# Shaping a minibinder against a Tenacibaculum glyoxalase

The starting design was a 65-residue, three-helix minibinder modelled against a glyoxalase from Tenacibaculum, whose sequence here may cover just one domain. Every structure below was predicted, and every ranking was computed from those models rather than measured.

Target sequence: MISKKDIRPELNLSSLTPDENFQNKVLRPILKLQHDILILTFKNWSTKQKIKLTDINKDNFRELLEKSFSRNIVIRNLILGITIGQFTSEEFLVYQKNASEYNRRIFTMAKQRLFDSFDEIKKDNNS

Starting binder: SIVSLKEIEKQFKKLADQYGLFPSDYKELYKVLMKLVKEVGGVIDKEEKEEIMDIMDEIMKEYFN

Predicted starting complex, target first:
């Protein structure tokens, strides 16, 4: 028997490196800010790809996200645009110094955010 | 059936990678994972493993999404 109240110890989460700091203080907040548009963008893209989301289960939804972000340049560039468009000029200069790695991390975090929104995405298509 | 600690750690690492955790965050959440494993008694069946992983997922979602 596990209690969630007993689980919430003090977590000592920190940003130790410049890449860690950029991800946690810039990328994660932007992806959170852009939550609704990320969902709408993915749903619109899925419709254009003729992908039916109404009966998909969680395992298949995870697989869809992995394949989409690994194989489709259009959805990747849309997600990058949604994210990069919220940078200050100074943040963009930081991003440019390690763009390939930050892109990979943006896709990782966007995929997990979309996956965590599975019920939201499925419910809207059923109504 | 009994789930090994190695399997639990493998699934925890997979989950942490899905949230994009850096090593410092991974280390902090690993402490929480081990506390949960000890609270269950250290011998874990498949249902307990899934419950532990769901809890770790909720924590990661709360702090990183």
């Amino acid at each position: 028997m596990i209690s969630k109240k007993d689980i919430r110890p003090e977590l000592n989460l920190s940003s130790l490196t410049p890449d860690e700091n950029f991800q946690n203080k810039v990328l994660r907040p932007i992806l959170k800010l852009q939550h609704d548009i990320l969902i709408l963008t993915f749903k619109n893209w899925s419709t254009k790809q003729k992908i039916k989301l109404t009966d998909i289960n969680k395992d298949n939804f995870r697989e869809l996200l992995e394949k989409s972000f690994s194989r489709n340049i259009v959805i990747r560039n849309l997600i990058l645009g949604i994210t990069i468009g919220q940078f200050t000029s100074e943040e963009f200069l930081v991003y440019q110094k390690n763009a390939s790695e930050y892109n990979r991390r943006i896709f990782t975090m966007a995929k997990q955010r979309l996956f965590d929104s599975f019920d939201e995405i499925k419910k809207d298509n059923n109504s | 059936s009994i789930v090994s600690l190695k399997e639990i750690e493998k699934q925890f690492k997979k989950l942490a990678d899905q949230y994009g955790l850096f090593p410092s965050d991974y280390k902090e959440l690993y402490k929480v994972l081990m506390k949960l494993v000890k609270e269950v008694g250290g011998v874990i069946d498949k249902e307990e493993k899934e419950e532990i992983m769901d809890i770790m997922d909720e924590i990661m979602k709360e702090y990183f999404n």

The binder's second and third helices lay along the target's N-terminal loop, with Leu29, Val32, Leu36, Val40, Ile55 and Tyr63 covering target Ile2, Ile7, Pro9, Leu11 and Leu13. The end of helix 1, the following loop and the binder's C-terminus met the target's helices. Two pairs of acids sat close together: binder Asp25 with target Glu20, and binder Asp57 with target Asp116.

Each mutant was built on and compared with the best design so far, called the template.

## 1. Q18E

Q18E ranked lower than the template. Binder Gln18, in helix 1, had rested against target Arg62 and hydrogen-bonded to it. Glutamate formed a salt bridge instead, which looks attractive on paper, but an exposed ion pair may not repay the cost of pulling water off its charges.

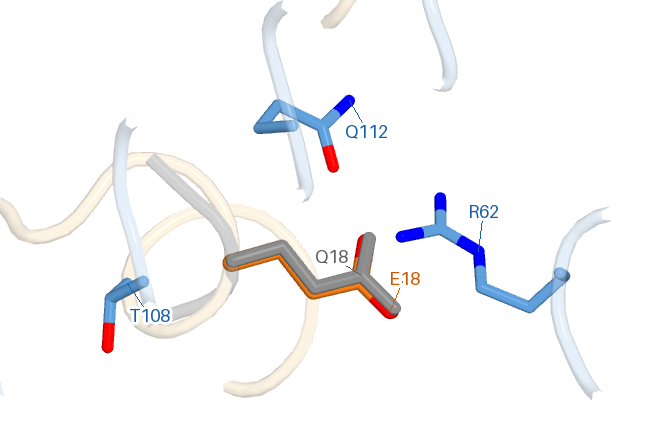
Q18E is shown with the old side chain in gray, the new one in orange, and target Arg62, Thr108 and Gln112 in blue. Throughout, dashed lines are the polar contacts of just the one model drawn; the text follows the consensus of the predictions, so the two can differ.

## 2. Q18Y+D25I+I59F

Together, Q18Y+D25I+I59F ranked far lower, and the binder could not be placed reliably. The mutations put a more hydrophobic residue in each helix, replacing the partner of target Arg62, the acid beside target Glu20 and an isoleucine near target Ile7. No single one can be blamed.

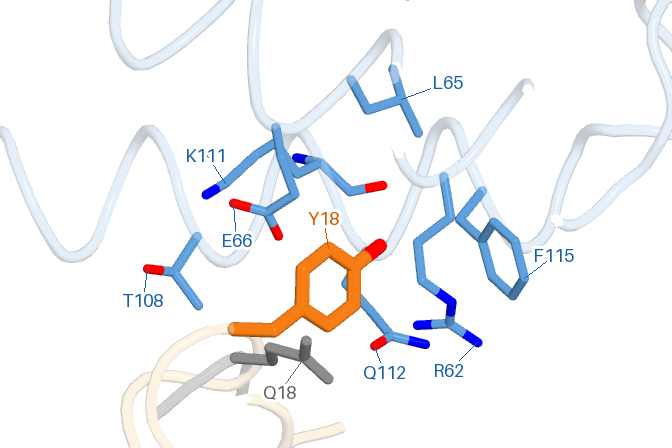
Q18Y is shown among target residues including Arg62, Gln112 and Phe115.

## 3. E39Q

E39Q left the ranking about where it was and was not kept. Binder Glu39, in helix 2, had only grazed target Asp6 and Ile7, and glutamine was similarly loose near target Ile2, Ser3 and Asp6. Binder Ile52 gained contact with target Ile2, to no evident benefit.

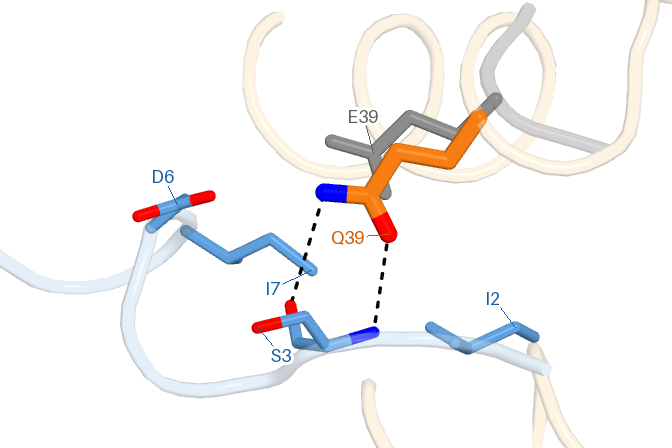
E39Q appears beside target Ile2, Ser3, Asp6 and Ile7.

## 4. F22G

F22G ranked roughly level with the template, which stayed in place. Phe22, in the binder's loop, had lain across target Asp19, Glu20, Gln23 and Arg105, and glycine gave up nearly all of that. Its neighbors may have compensated: binder Pro23 settled against target Glu20, and binder Ser24 gained hydrogen bonds to target Ser15 and Glu20.

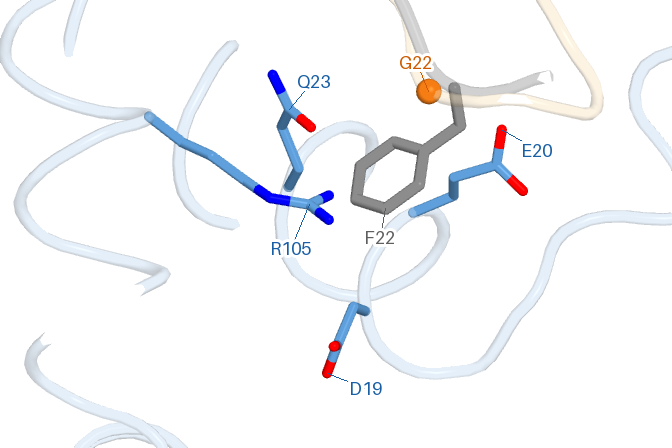
F22G is drawn with target Asp19, Glu20, Gln23 and Arg105.

## 5. D25E

D25E ranked higher and became the template. Binder Asp25, in helix 2, had offered little but a like charge near target Glu20. Glutamate, one carbon longer, kept that pairing but also touched target Leu13 and hydrogen-bonded to target Asn24. The extra reach probably outweighed a lost backbone hydrogen bond between binder Gly20 and target Arg28.

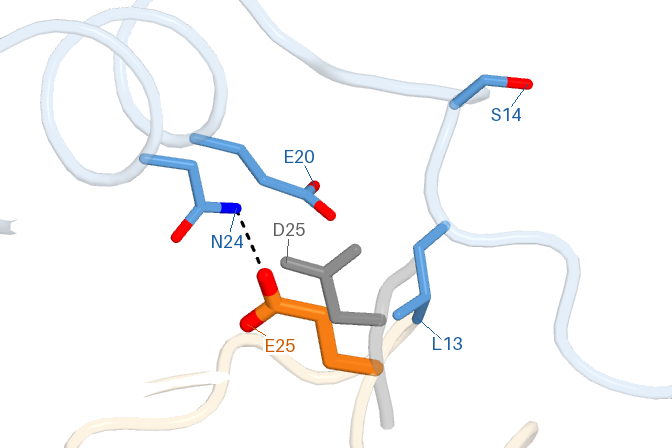
D25E is shown with target Leu13, Ser14, Glu20 and Asn24.

## 6. L29F

With L29F, the design ranked lower. Binder Leu29, in helix 2, had rested on target Leu11, and the ring reached target Leu13 as well. However, binder Phe64 lost its backbone hydrogen bond to target Arg28, suggesting that the added bulk disturbed a neighbor sharing this patch.

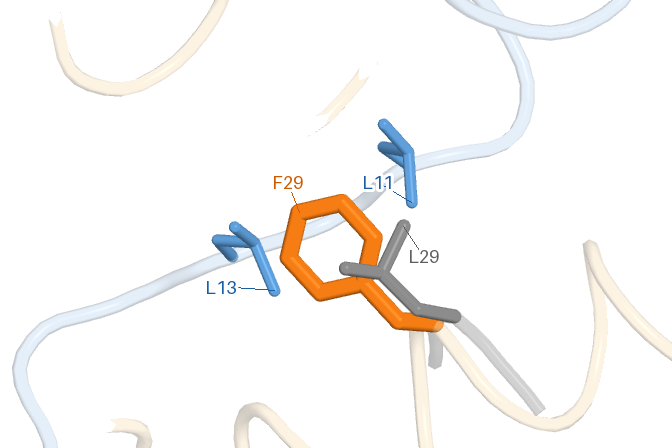
L29F appears next to target Leu11 and Leu13.

## 7. Y19L+Y63F

The double mutant Y19L+Y63F ranked far lower and yielded no dependable complex. Binder Tyr19 had leaned on target Gln112 while its backbone bonded to target Arg28, and binder Tyr63 had covered target Arg8, Leu11 and Leu13. One ring and both hydroxyls vanished at once, so their effects could not be separated.

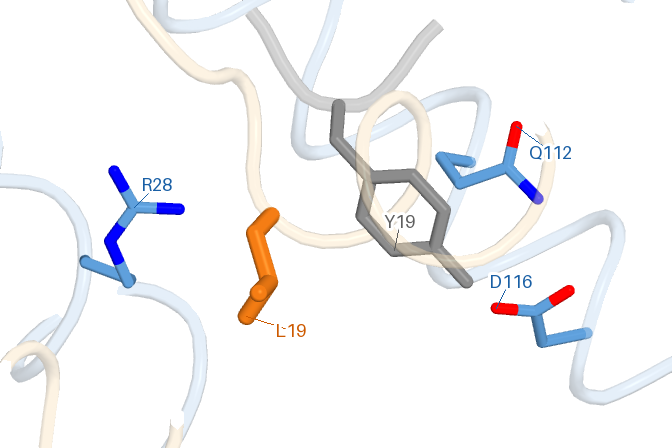
Y19L is drawn with target Arg28, Gln112 and Asp116.

## 8. D17H+I59Q+E62Q

D17H+I59Q+E62Q ranked far below the template. Binder position 17 stayed in marginal contact with target Thr108. In helix 3, Gln59 met target Pro9 where isoleucine had brushed target Ile7, and Gln62 gave up a salt bridge to target Arg8. Losing that bridge or bringing a polar amide to a hydrophobic patch could have been costly.

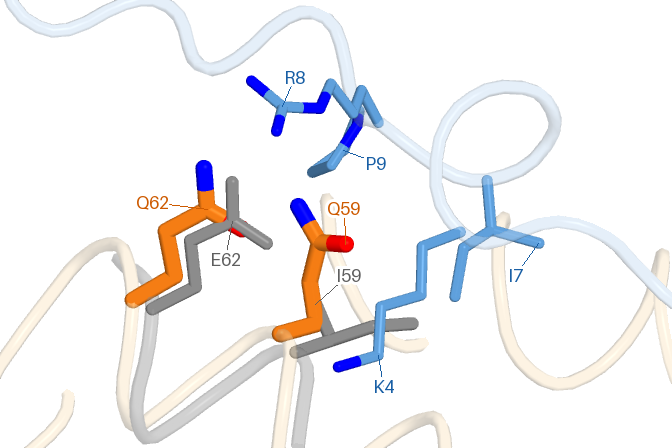
I59Q and E62Q are shown with target Lys4, Ile7, Arg8 and Pro9.

## 9. F22I

The ranking hardly moved with F22I, and the template was retained. Of the ring's partners, isoleucine kept only target Glu20. Hydrogen bonds to target Arg105 and Glu20 disappeared, while binder Gly20 regained its bond to target Arg28 and binder Glu28 and Phe64 reached target Leu11. These changes seem to have cancelled out.

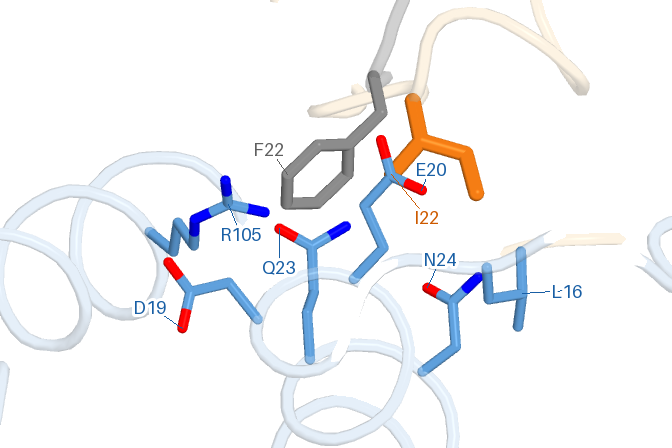
F22I appears among target residues including Glu20, Gln23 and Arg105.

## 10. F22L

F22L ranked lower. Leucine lay against target Leu16, Glu20 and Gln23, and the binder lost the same hydrogen bonds as with isoleucine. This time binder Gly20 did not recover its bond to target Arg28, so the way residue 22 shapes the loop may matter more than how much it touches.

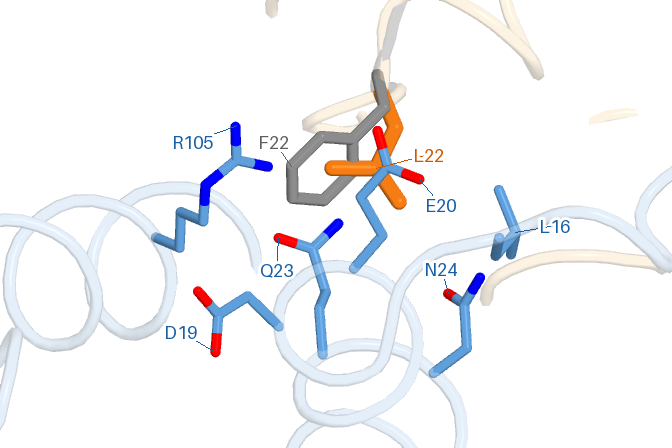
F22L is shown with target residues including Leu16, Glu20 and Gln23.

## 11. Q18H+S24R+F64E

Combining Q18H+S24R+F64E gave a far lower rank and left the binder's placement uncertain. Binder Gln18 and Ser24 had hydrogen-bonded to target Arg62 and Glu20, respectively, while binder Phe64 had covered target Leu13 and Arg28. Putting a charge against Leu13 is a plausible cause, though it was never tested alone.

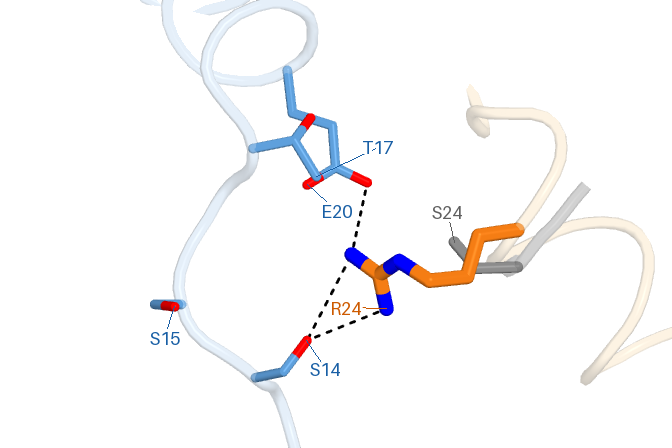
S24R is drawn with target Ser14, Ser15, Thr17 and Glu20.

## 12. E39Q

On the template carrying D25E, E39Q again ranked about the same and was set aside. Like the binder's glutamate, glutamine rested on target Ile2. It added a hydrogen bond to the backbone of target Ser3, which brought no clear gain.

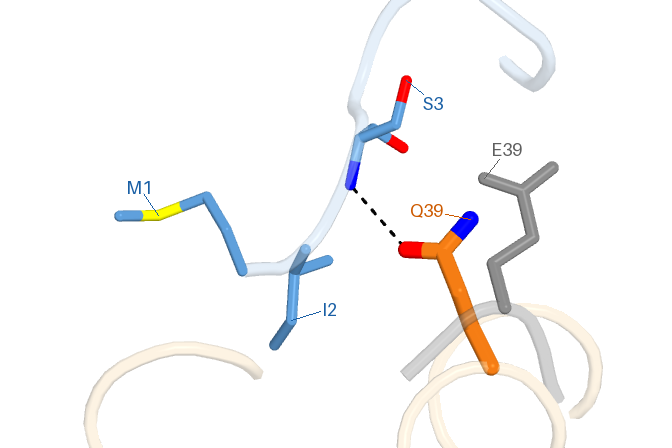
E39Q appears beside target Met1, Ile2 and Ser3.

## 13. E39A

E39A made little difference to the rank and was not carried forward. Alanine lost the glutamate's contact with target Ile2 and found no lasting replacement, suggesting that binder position 39 contributed little in this template.

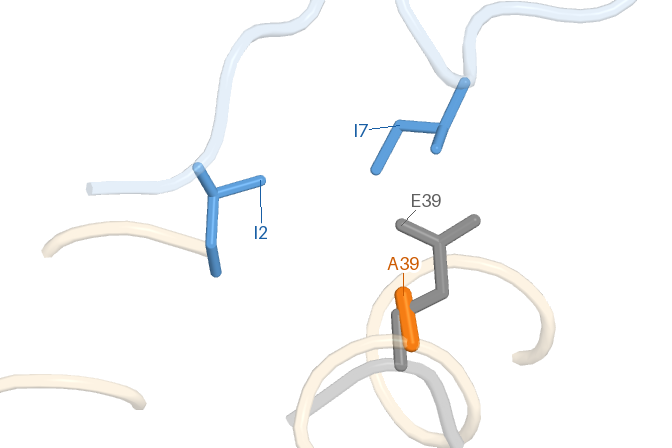
E39A is shown with target Ile2 and Ile7.

## 14. Q18N+S24E+F64V

Q18N+S24E+F64V roughly tied with the template and did not replace it. Binder Asn18 lost the hydrogen bond to target Arg62, and binder Glu24 traded a bond to target Glu20 for contact with target Leu16. Binder Val64 kept only its packing against target Arg28. New hydrogen bonds from binder Asn65 to target Lys32 and Arg113 may have offset the losses.

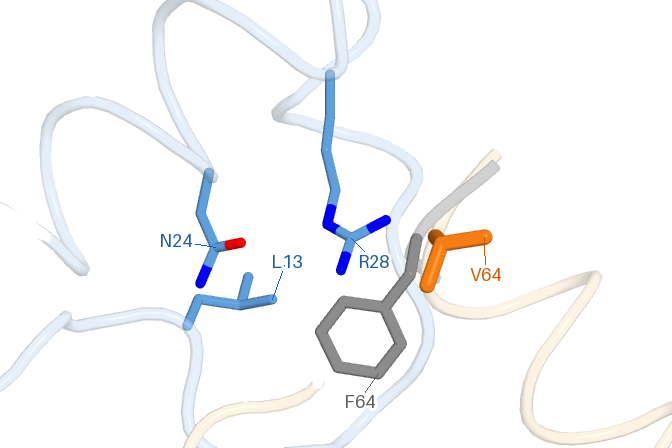
F64V is drawn with target Leu13, Asn24 and Arg28.

## 15. Q18N+F22I

The pair Q18N+F22I ranked higher, and both joined D25E in the template. Binder Asn18 only skimmed target Arg62, Thr108 and Gln112, while binder Ile22 rested on target Glu20. Binder Gly20 exchanged its bond to target Arg105 for one to Arg28, and binder Glu28 gained contact with target Glu10 and Leu11.

F22I alone had produced much the same pattern without ranking higher, so the contacts do not readily explain the gain. The shorter side chain at binder position 18 apparently helped when Ile22 was present.

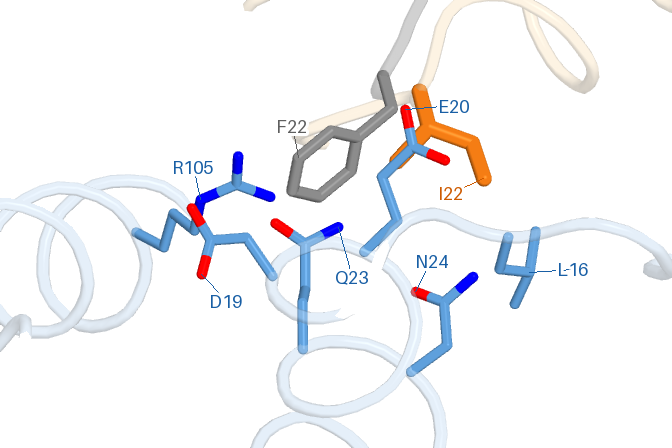
F22I is shown among target residues including Asp19, Glu20, Gln23 and Arg105.

## 16. E25N+E48L+N65H

E25N+E48L+N65H ranked far lower, with no trustworthy arrangement of the two chains. Binder Glu25 had reached target Leu11, Leu13 and Asn24, and binder Asn65 had hydrogen-bonded to target Arg113 and Asp116. Binder Glu48 had scarcely met target Ile2, making the other two mutations likelier, though unproven, causes.

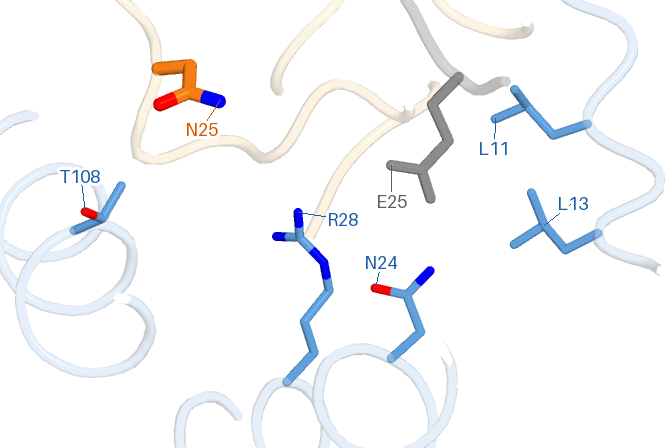
E25N is overlaid on the template's pose with target Leu11, Leu13, Asn24, Arg28 and Thr108.

## 17. G20A+S24Q+E39Q

G20A+S24Q+E39Q ranked higher, and all three were kept. Binder Ala20 preserved the loop's backbone bonds to target Gln23 and Arg28 while adding contact with target Met109. Where serine had hardly reached the target, binder Gln24 lay on target Leu13 and bonded to the backbone of target Ser14. Binder Gln39 kept the bond to target Ser3 and packed against it, and binder Lys35 gained one to the backbone of target Asp6.

Since E39Q had been neutral on earlier templates, the added methyl and the longer reach at position 24 are tempting explanations, but neither was isolated.

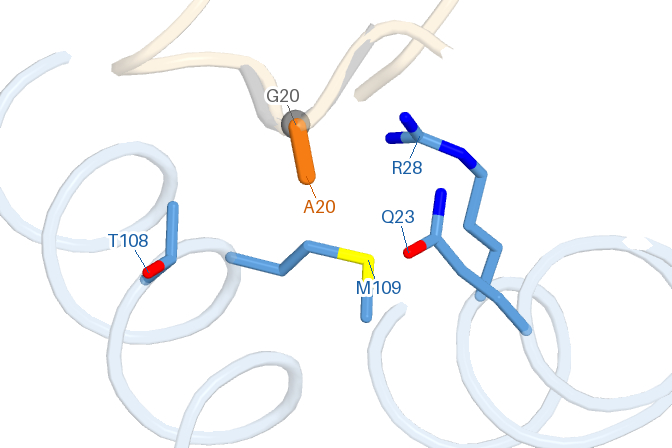
G20A appears with target Gln23, Arg28, Thr108 and Met109.

## 18. L21F+E28R

A far lower rank followed L21F+E28R, and no convincing complex emerged. Binder Leu21 had lightly touched target Arg28, while binder Glu28 had lain along target Glu10 and Leu11. The ring might have crowded the binder's loop, or the charge reversal might have upset helix 2's fit.

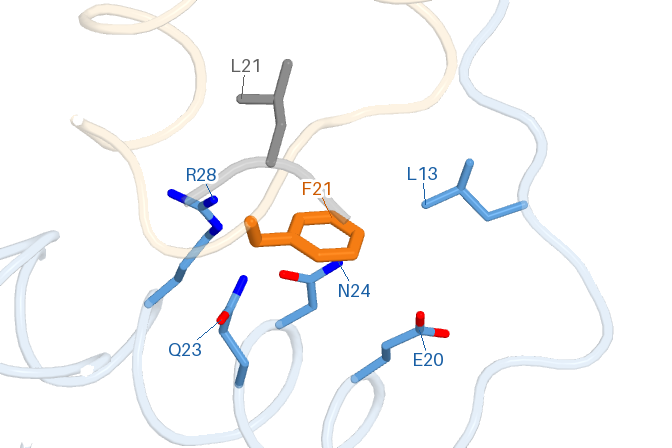
L21F is overlaid on the template's pose with target Leu13, Glu20, Gln23, Asn24 and Arg28.

## 19. Y19R

Y19R ranked far lower, and the binder's position became unreliable. Binder Tyr19, in helix 1, had packed against target Gln112 and hydrogen-bonded to it and to target Asp116, with its backbone engaging target Arg28. Arginine could in principle pair with Asp116, but it probably lacked the ring's fit and brought a positive charge near the target's arginines.

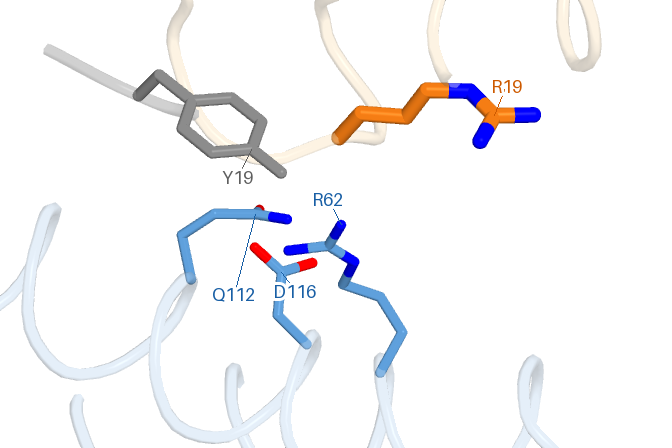
Y19R is overlaid on the template's pose with target Arg62, Gln112 and Asp116.

## The final design

The best design was mutant 17, carrying Q18N+G20A+F22I+S24Q+D25E+E39Q. It ranked far higher than the start, and its interface was predicted with confidence.

Final binder: SIVSLKEIEKQFKKLADNYALIPQEYKELYKVLMKLVKQVGGVIDKEEKEEIMDIMDEIMKEYFN

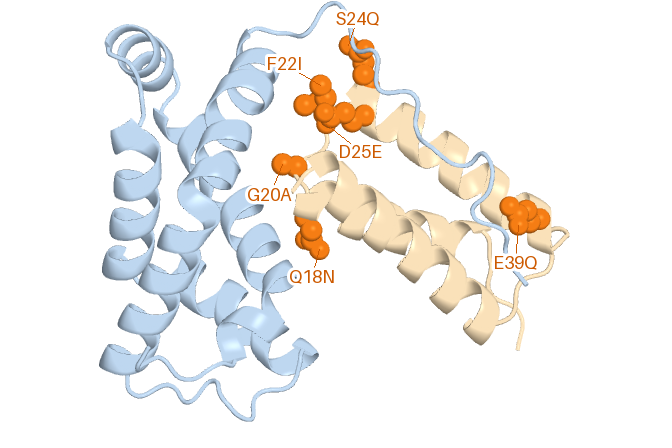
The whole final complex shows the target in pale blue and the binder in pale orange, with side chains changed from the start as orange spheres.

## What this target wants from a binder

The predictions favor a hydrophobic face along the target's N-terminal loop. Binder Leu29, Val32, Leu36, Val40, Ile52, Ile55, Ile59, Tyr63 and Phe64 covered target Ile2, Ile7, Pro9 and Leu11, beside a salt bridge from binder Glu58 to target Lys4. Most of these positions were never varied alone.

Against the target's helices, the models favor tyrosine at binder position 19 and a small residue at 20 whose backbone can bond to target Gln23 and Arg28, flanked by Asn18 together with Ile22. At binder positions 24 and 25, they favor polar side chains long enough to cross target Leu13 and hydrogen-bond to target Ser14 and Asn24. Binder position 39 was tolerant.

The predictions argue against Glu18, Arg19, Leu22 and Phe29 in the binder, each of which ranked lower as a single mutation. Neither a complementary charge nor a larger hydrophobic side chain was enough by itself to ensure better predicted binding.